# Nanobody variants against a PilZ domain-containing protein

Target, a PilZ domain-containing protein from Pseudomonadota: MSASTSPGTSSFKTDDDTIESRRRPRRPAAGVVEVTDCMTDRTIGLLGNLSETGMLLIANVPLVDDALYQLRFRLDGTEPYRAPIEVGVHLLWQEHASASGQTWAGFRFINVPEAHRQRLRDWLSRSH

Starting nanobody (both chains numbered sequentially): QWQLVESGGGLVQAGGSLRLSCTASGFTLSDYVNGWYRQTAGNEREWVAFIIIFGRTAYADSVKGRFTISRDNAKNTVYLQMNSLKPEDTAVYYCATVITDRDDLGSGRLYWGQGTPVTVSS

The two are predicted to dock like this:
Amino acid sequence: MSASTSPGTSSFKTDDDTIESRRRPRRPAAGVVEVTDCMTDRTIGLLGNLSETGMLLIANVPLVDDALYQLRFRLDGTEPYRAPIEVGVHLLWQEHASASGQTWAGFRFINVPEAHRQRLRDWLSRSH
Amino acid sequence: QWQLVESGGGLVQAGGSLRLSCTASGFTLSDYVNGWYRQTAGNEREWVAFIIIFGRTAYADSVKGRFTISRDNAKNTVYLQMNSLKPEDTAVYYCATVITDRDDLGSGRLYWGQGTPVTVSS
């Protein structure tokens, strides 16, 4: 049996091993980034990863292979008055991961307005 | 060659705790999305917890408040701390990682470990 139940380590830690805990562990709105389909206004999943050229989605709805989507999301979390980032994307792959219908989906950006592209660059550079 | 190796499973009484570990070799876990799934007998896998973009975490409703996912980048290891265990947590737990090109998230593949069994007795 591993010593994972060491009383001082697990109960005392504030998860300082994660980037999120080191930046602002007491912020109440620190959470996941929800992704919305602009055409339906429905949340379709969570942002799993992001780069300047694409995104990884943990989807909770069926997606159409090779389809184009217009998606939006908010990276700021705590500033509800900023407009969300919008991206045009091409679904390049998806893989089923669970019985609940969850899939992992990879997209390449095909249309990102320049102002939104700069916001993406700025946000990615702040992640350290 | 790339590997994910889980450990830490076992038999525990209800109310107890276990810490699962998943260590990667051949690639750096922090470059990718990592998480835990579980599978009970006769059912498909279900998600448990993820570490997603910039270390943010997500949990299935059934485990929120009881399970904590974390990652130690120096050890290239992701953990699942499971507290207040219930018999319905009995399952084989799988570590999973989505591996992509760093600059091309449109090319990706989901990798799984071998699984580590957890039994919670009432």

All structures and binding effects described here were computed, and none was measured.

## F54L/V98I/D103Y/L110I

The starting design was the first template. Its CDR2 residue F54 lay against target W123, L124 and S127. In CDR3, V98 touched target L56, W93 and W104, while D103 and L110 made backbone hydrogen bonds to target T53 and E95, respectively, with L110 also meeting W104.

The variant ranked far worse. It could not be placed reliably on the target, and no single mutation could be blamed.

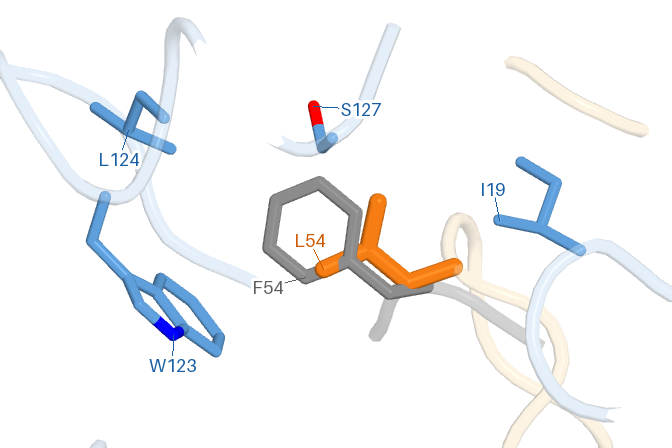
F54L overlaid on the template's pose, with the old side chain gray, the new one orange and target I19, W123, L124 and S127 blue. Only one of the repeated predictions is pictured each time, with dashes for its possible hydrogen bonds; only those that persist from model to model count as bonds in the text.

## D103Y/D104E/G106L/L110K

These mutations all fell in CDR3. D103 and L110 supplied the backbone bonds just described, D104 had no lasting contact, and G106 grazed target L92, W93, G106 and F107.

The combination underperformed badly in silico. Without a dependable structure the cause remained open, although D103Y, shared with the previous variant, was one suspect.

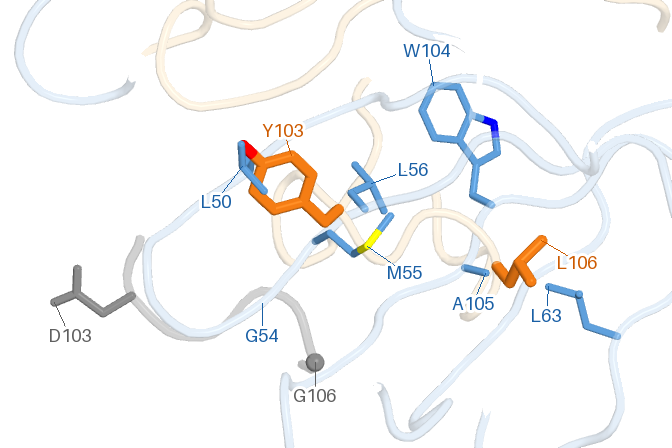
D103Y and G106L overlaid on the template's pose, near target L50, M55, L56 and W104.

## I52R

In CDR2, I52 rested against target V32 and G48. Arginine here was computed to be strongly unfavorable. No trustworthy complex emerged, but a long, charged side chain probably suited this nonpolar patch poorly.

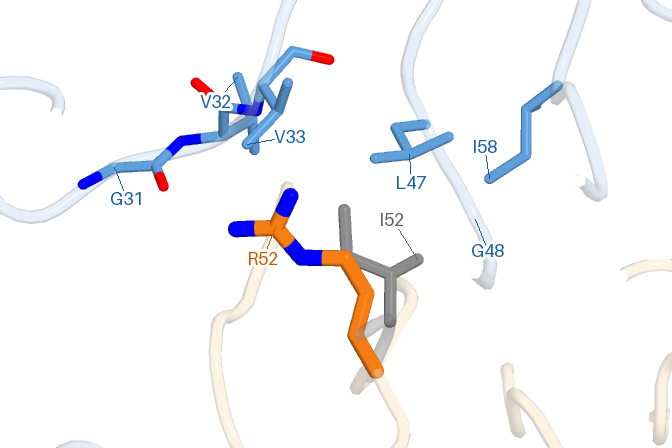
I52R overlaid on the template's pose, among target V32, L47, G48 and I58.

## G55I/L105F

G55 in CDR2 had no persistent partner. L105 in CDR3 sat among target N49, L50, S51, G54 and M55 and made a backbone hydrogen bond to W93.

The modelled interaction became much stronger, and this variant became the template. F105 kept the leucine's contacts, while I55 remained unengaged. The binder shifted, bringing its T100 against target L56 and W93 and its L110 against target A97, while its I52 left target V32. The phenyl ring may have filled the site more completely, although neither mutation was tested alone.

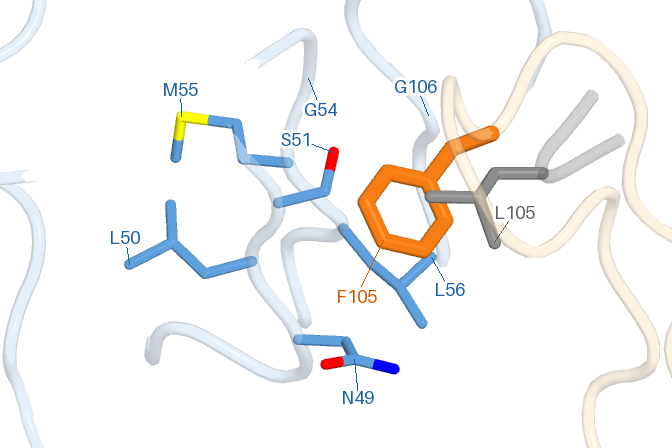
L105F among target N49, L50, S51, G54 and M55.

## I53N/L110V

I53 in CDR2 shared a backbone hydrogen bond with target G48 and touched N49 and W123. L110 in CDR3 lay against target A97 and W104, besides its bond to E95.

This pair ranked worse than the template. N53 hydrogen-bonded to target N49 but lost G48 and W123. V110 kept its backbone bond and touched target E95 and W104, but no longer reached A97. The new polar bond apparently did not repay the lost backbone pairing and nonpolar contact.

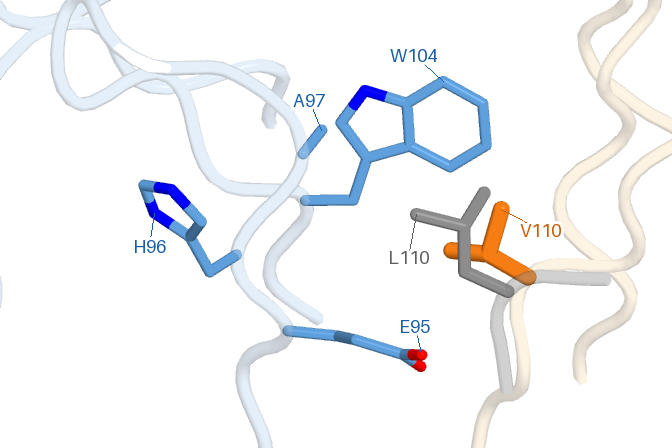
L110V beside target E95, H96, A97 and W104.

## G106S

Binder G106, in CDR3, only brushed target L92 and W93. Serine was expected to help, and it was carried forward. It brushed the same residues, and binder D103 lost its backbone bond to target T53, so the contacts did not explain the gain.

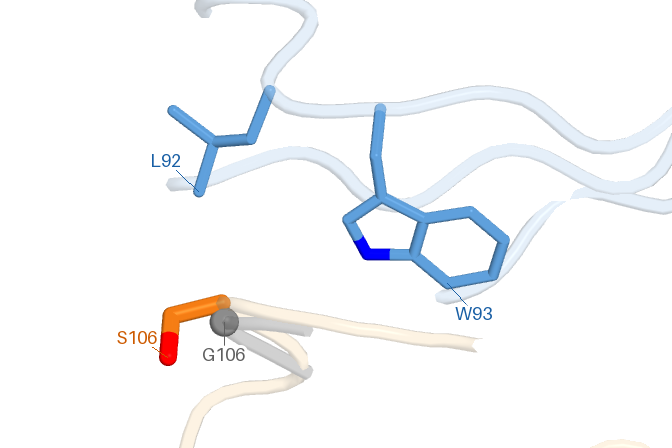
G106S beside target L92 and W93.

## I55F/Y59L/D103S/F105W

In CDR2, I55 had no regular partner and Y59 skimmed target K13. In CDR3, D103 lightly touched target S51 and T53, and F105 occupied its site by target L50 and M55.

The set was computed to be highly unfavorable and gave no reliable binding geometry. Tryptophan may have been too large for the site, but the other mutations could also have contributed.

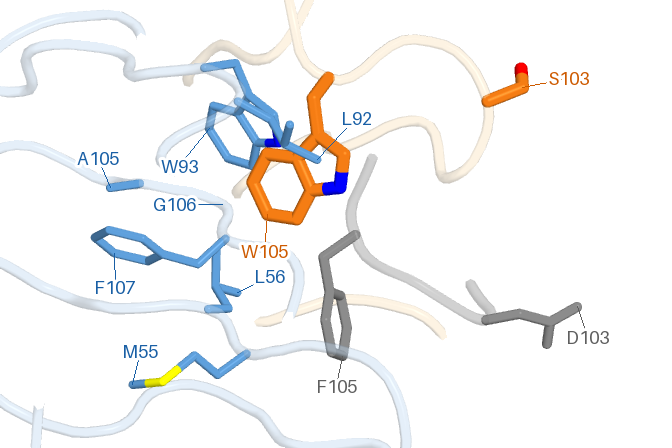
F105W and D103S overlaid on the template's pose, near target M55, L56, L92, W93 and F107.

## I52L/F54A

Within CDR2, I52 touched target G48, and F54 covered target W123, L124 and S127.

The variant ranked about level with the template, which was retained. In an adjusted pose, L52 met target L46, G48 and I58, while A54 kept only W123. Binder R56 gained contact with target V33 and a hydrogen bond to the L75 backbone, and binder D103 regained its bond to target T53. These gains may have offset the missing ring.

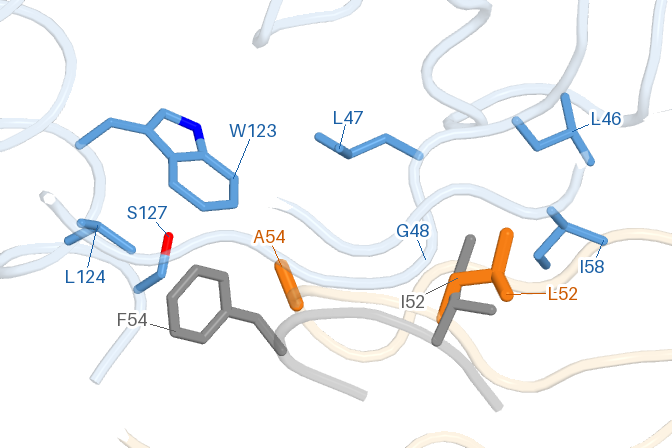
I52L and F54A with target L46, G48, I58, W123 and L124.

## I52L

Here I52, the neighbor of target G48, became leucine with F54 left intact. The modelled interaction was essentially unchanged, and the template stayed. The binder moved, leaving L52 in only faint contact with target L47, G48 and I58 and parting binder I53 from target L47. The position seemed to tolerate either aliphatic isomer.

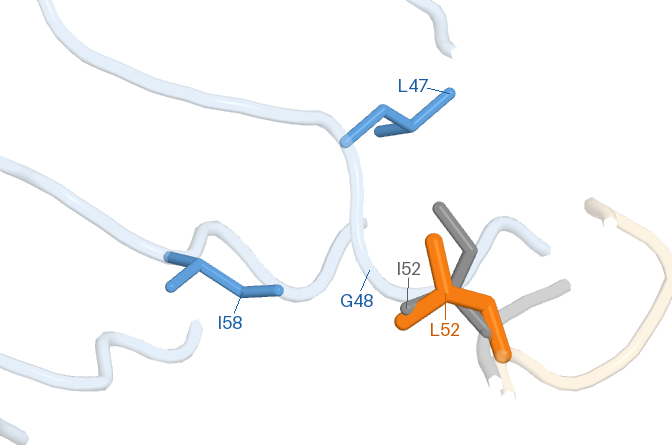
I52L beside target L47, G48 and I58.

## F50Y/I53E/R56W/T57D

In CDR2, F50 contacted target I58, Q102 and W104, while I53 paired with the target G48 backbone and touched L47, N49 and W123. R56 met target A30 and formed a salt bridge with D76, and T57 grazed target T14.

The variant underperformed in silico. In its altered pose, Y50 hydrogen-bonded to target Q102, W56 traded the salt bridge for contact with target G31, V32, V33 and L47, and D57 made only glancing contacts. E53 lost all the isoleucine's partners, and binder F54 left target W123 and S127. As with I53N, a polar residue at 53 may have loosened CDR2.

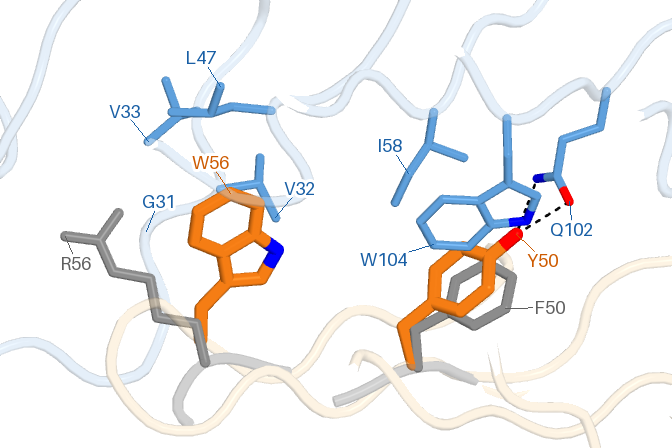
R56W and F50Y, with the template overlaid on the new pose, near target V32, L47, I58, Q102 and W104.

## V33Y/F50L/Y59S/D104M

Binder V33, in CDR1, lay against target G48, L56 and W104, and F50 also met that tryptophan, along with target I58 and Q102. Binder Y59 and D104 made only marginal contacts.

These mutations were expected to hurt severely. No credible complex was obtained. Crowding by Y33 and loss of the F50 ring were both plausible causes.

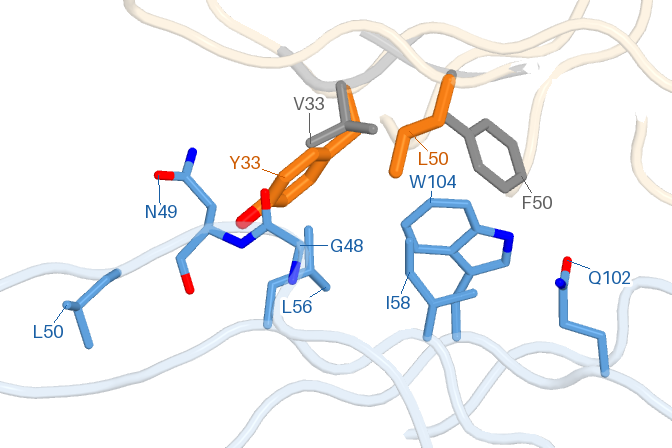
V33Y and F50L overlaid on the template's pose, among target G48, L56, I58, Q102 and W104.

## R109H

R109 in CDR3 scarcely reached target E95. Histidine was computed to be roughly neutral and was not adopted. With the binder repositioned, H109 lay against E95 and hydrogen-bonded to it, a bond perhaps worth little more than those to the water it displaced.

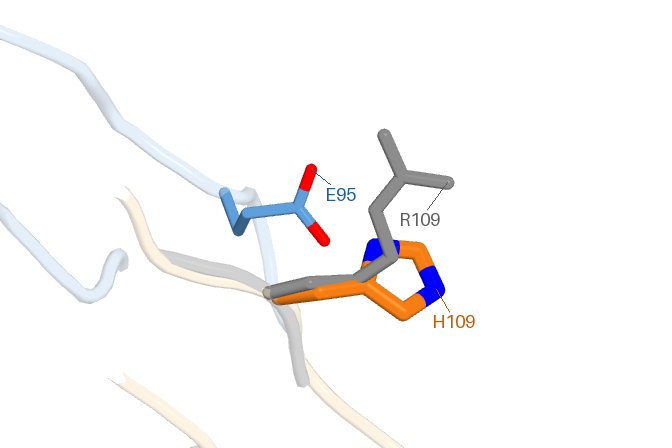
R109H beside target E95.

## G108A

G108 in CDR3 made slight contact with target W93 and E95. Adding a methyl group made the modelled interaction much weaker.

A108 pressed against target W93 and the binder shifted. Its framework residue E44 exchanged hydrogen bonds to target A99 and S100 for one to H96, while its F54 and R56 gained target H128 and G31, respectively. The loop may have needed glycine's small size or backbone freedom.

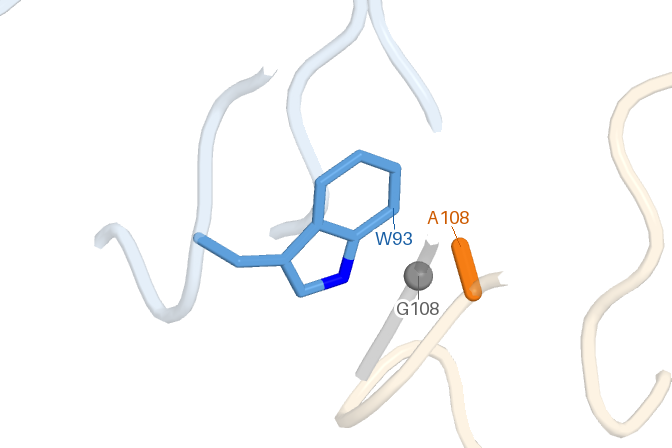
G108A beside target W93.

## F105G/S107P

In CDR3, F105 was surrounded by target N49, L50, S51, G54 and M55, while S107 skimmed target W93.

The variant ranked far worse, and its placement was uncertain. Glycine presumably emptied the ring's site, and proline may also have distorted the loop.

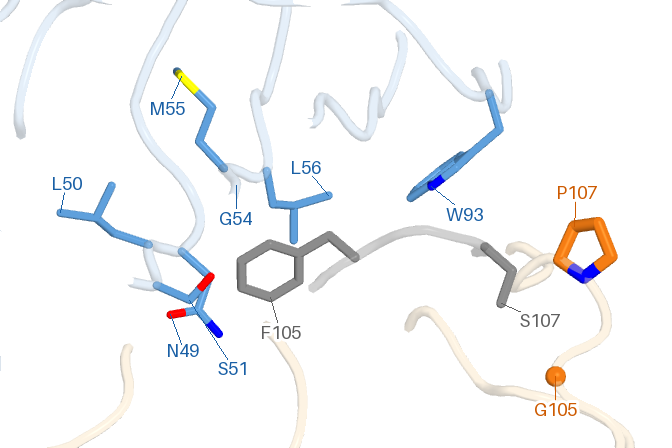
F105G and S107P overlaid on the template's pose, near target N49, L50, M55 and W93.

## I52L/V98M/R102L/R109H

I52 in CDR2 touched target G48. In CDR3, V98 met target L56 and W104, R102 had no stable partner, and R109 grazed target E95.

The variant outperformed the template in silico and replaced it. M98 reached target W93 as well as L56 and W104, and L52 moved to target L46. L102 stayed unengaged, and H109 only brushed target E95. In the shifted pose, binder R45 and D103 gained backbone bonds to target A99 and T53, binder E44 lost its bonds to target S100, and binder F54 exchanged target S127 for H128.

Since I52L and R109H had each been neutral alone, methionine's longer nonpolar reach was a plausible explanation, though R102L or a combined effect could not be excluded.

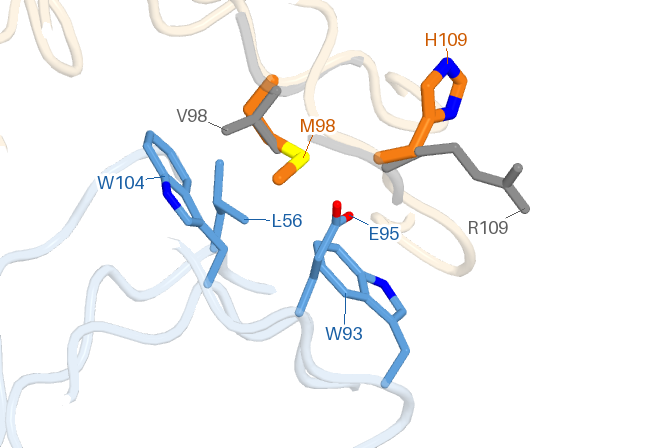
V98M and R109H with target L56, W93, E95 and W104.

## I52L/G55I/V98M/R102L/L105F/G106S/R109H

Together, the retained mutations gave the best design overall, which ranked far better than the start and had a confidently predicted interface.

Final sequence: QWQLVESGGGLVQAGGSLRLSCTASGFTLSDYVNGWYRQTAGNEREWVAFILIFIRTAYADSVKGRFTISRDNAKNTVYLQMNSLKPEDTAVYYCATMITDLDDFSSGHLYWGQGTPVTVSS

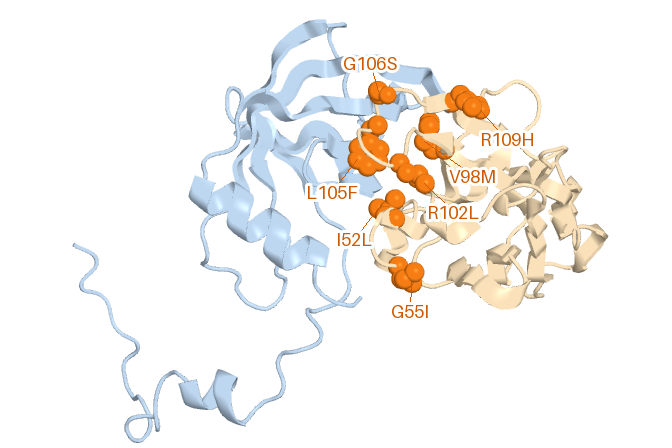
The whole final complex, with the target pale blue, the binder pale orange and the mutated side chains as orange spheres.

## What the target asks of a binder

The predictions favored nonpolar cover over target L56, I58, W93 and W104, supplied by binder V33, F50, M98, T100 and L110. Phenylalanine at binder 105 appeared best suited to the site by target L50 and M55. In CDR2, they favored isoleucine or leucine at 52 and isoleucine at 53, whereas the ring at 54 seemed dispensable alongside I52L. Backbone hydrogen bonds tied binder positions 45, 53, 105 and 110 to target A99, G48, W93 and E95, and framework Y37 hydrogen-bonded to target Q102 and W104.

Single mutations in the binder supported serine at 106, keeping glycine at 108 and avoiding arginine at 52. Less certainly, because they appeared only in combinations, the predictions disfavored polar residues at 53, tyrosine at 33 or 103, and glycine or tryptophan at 105.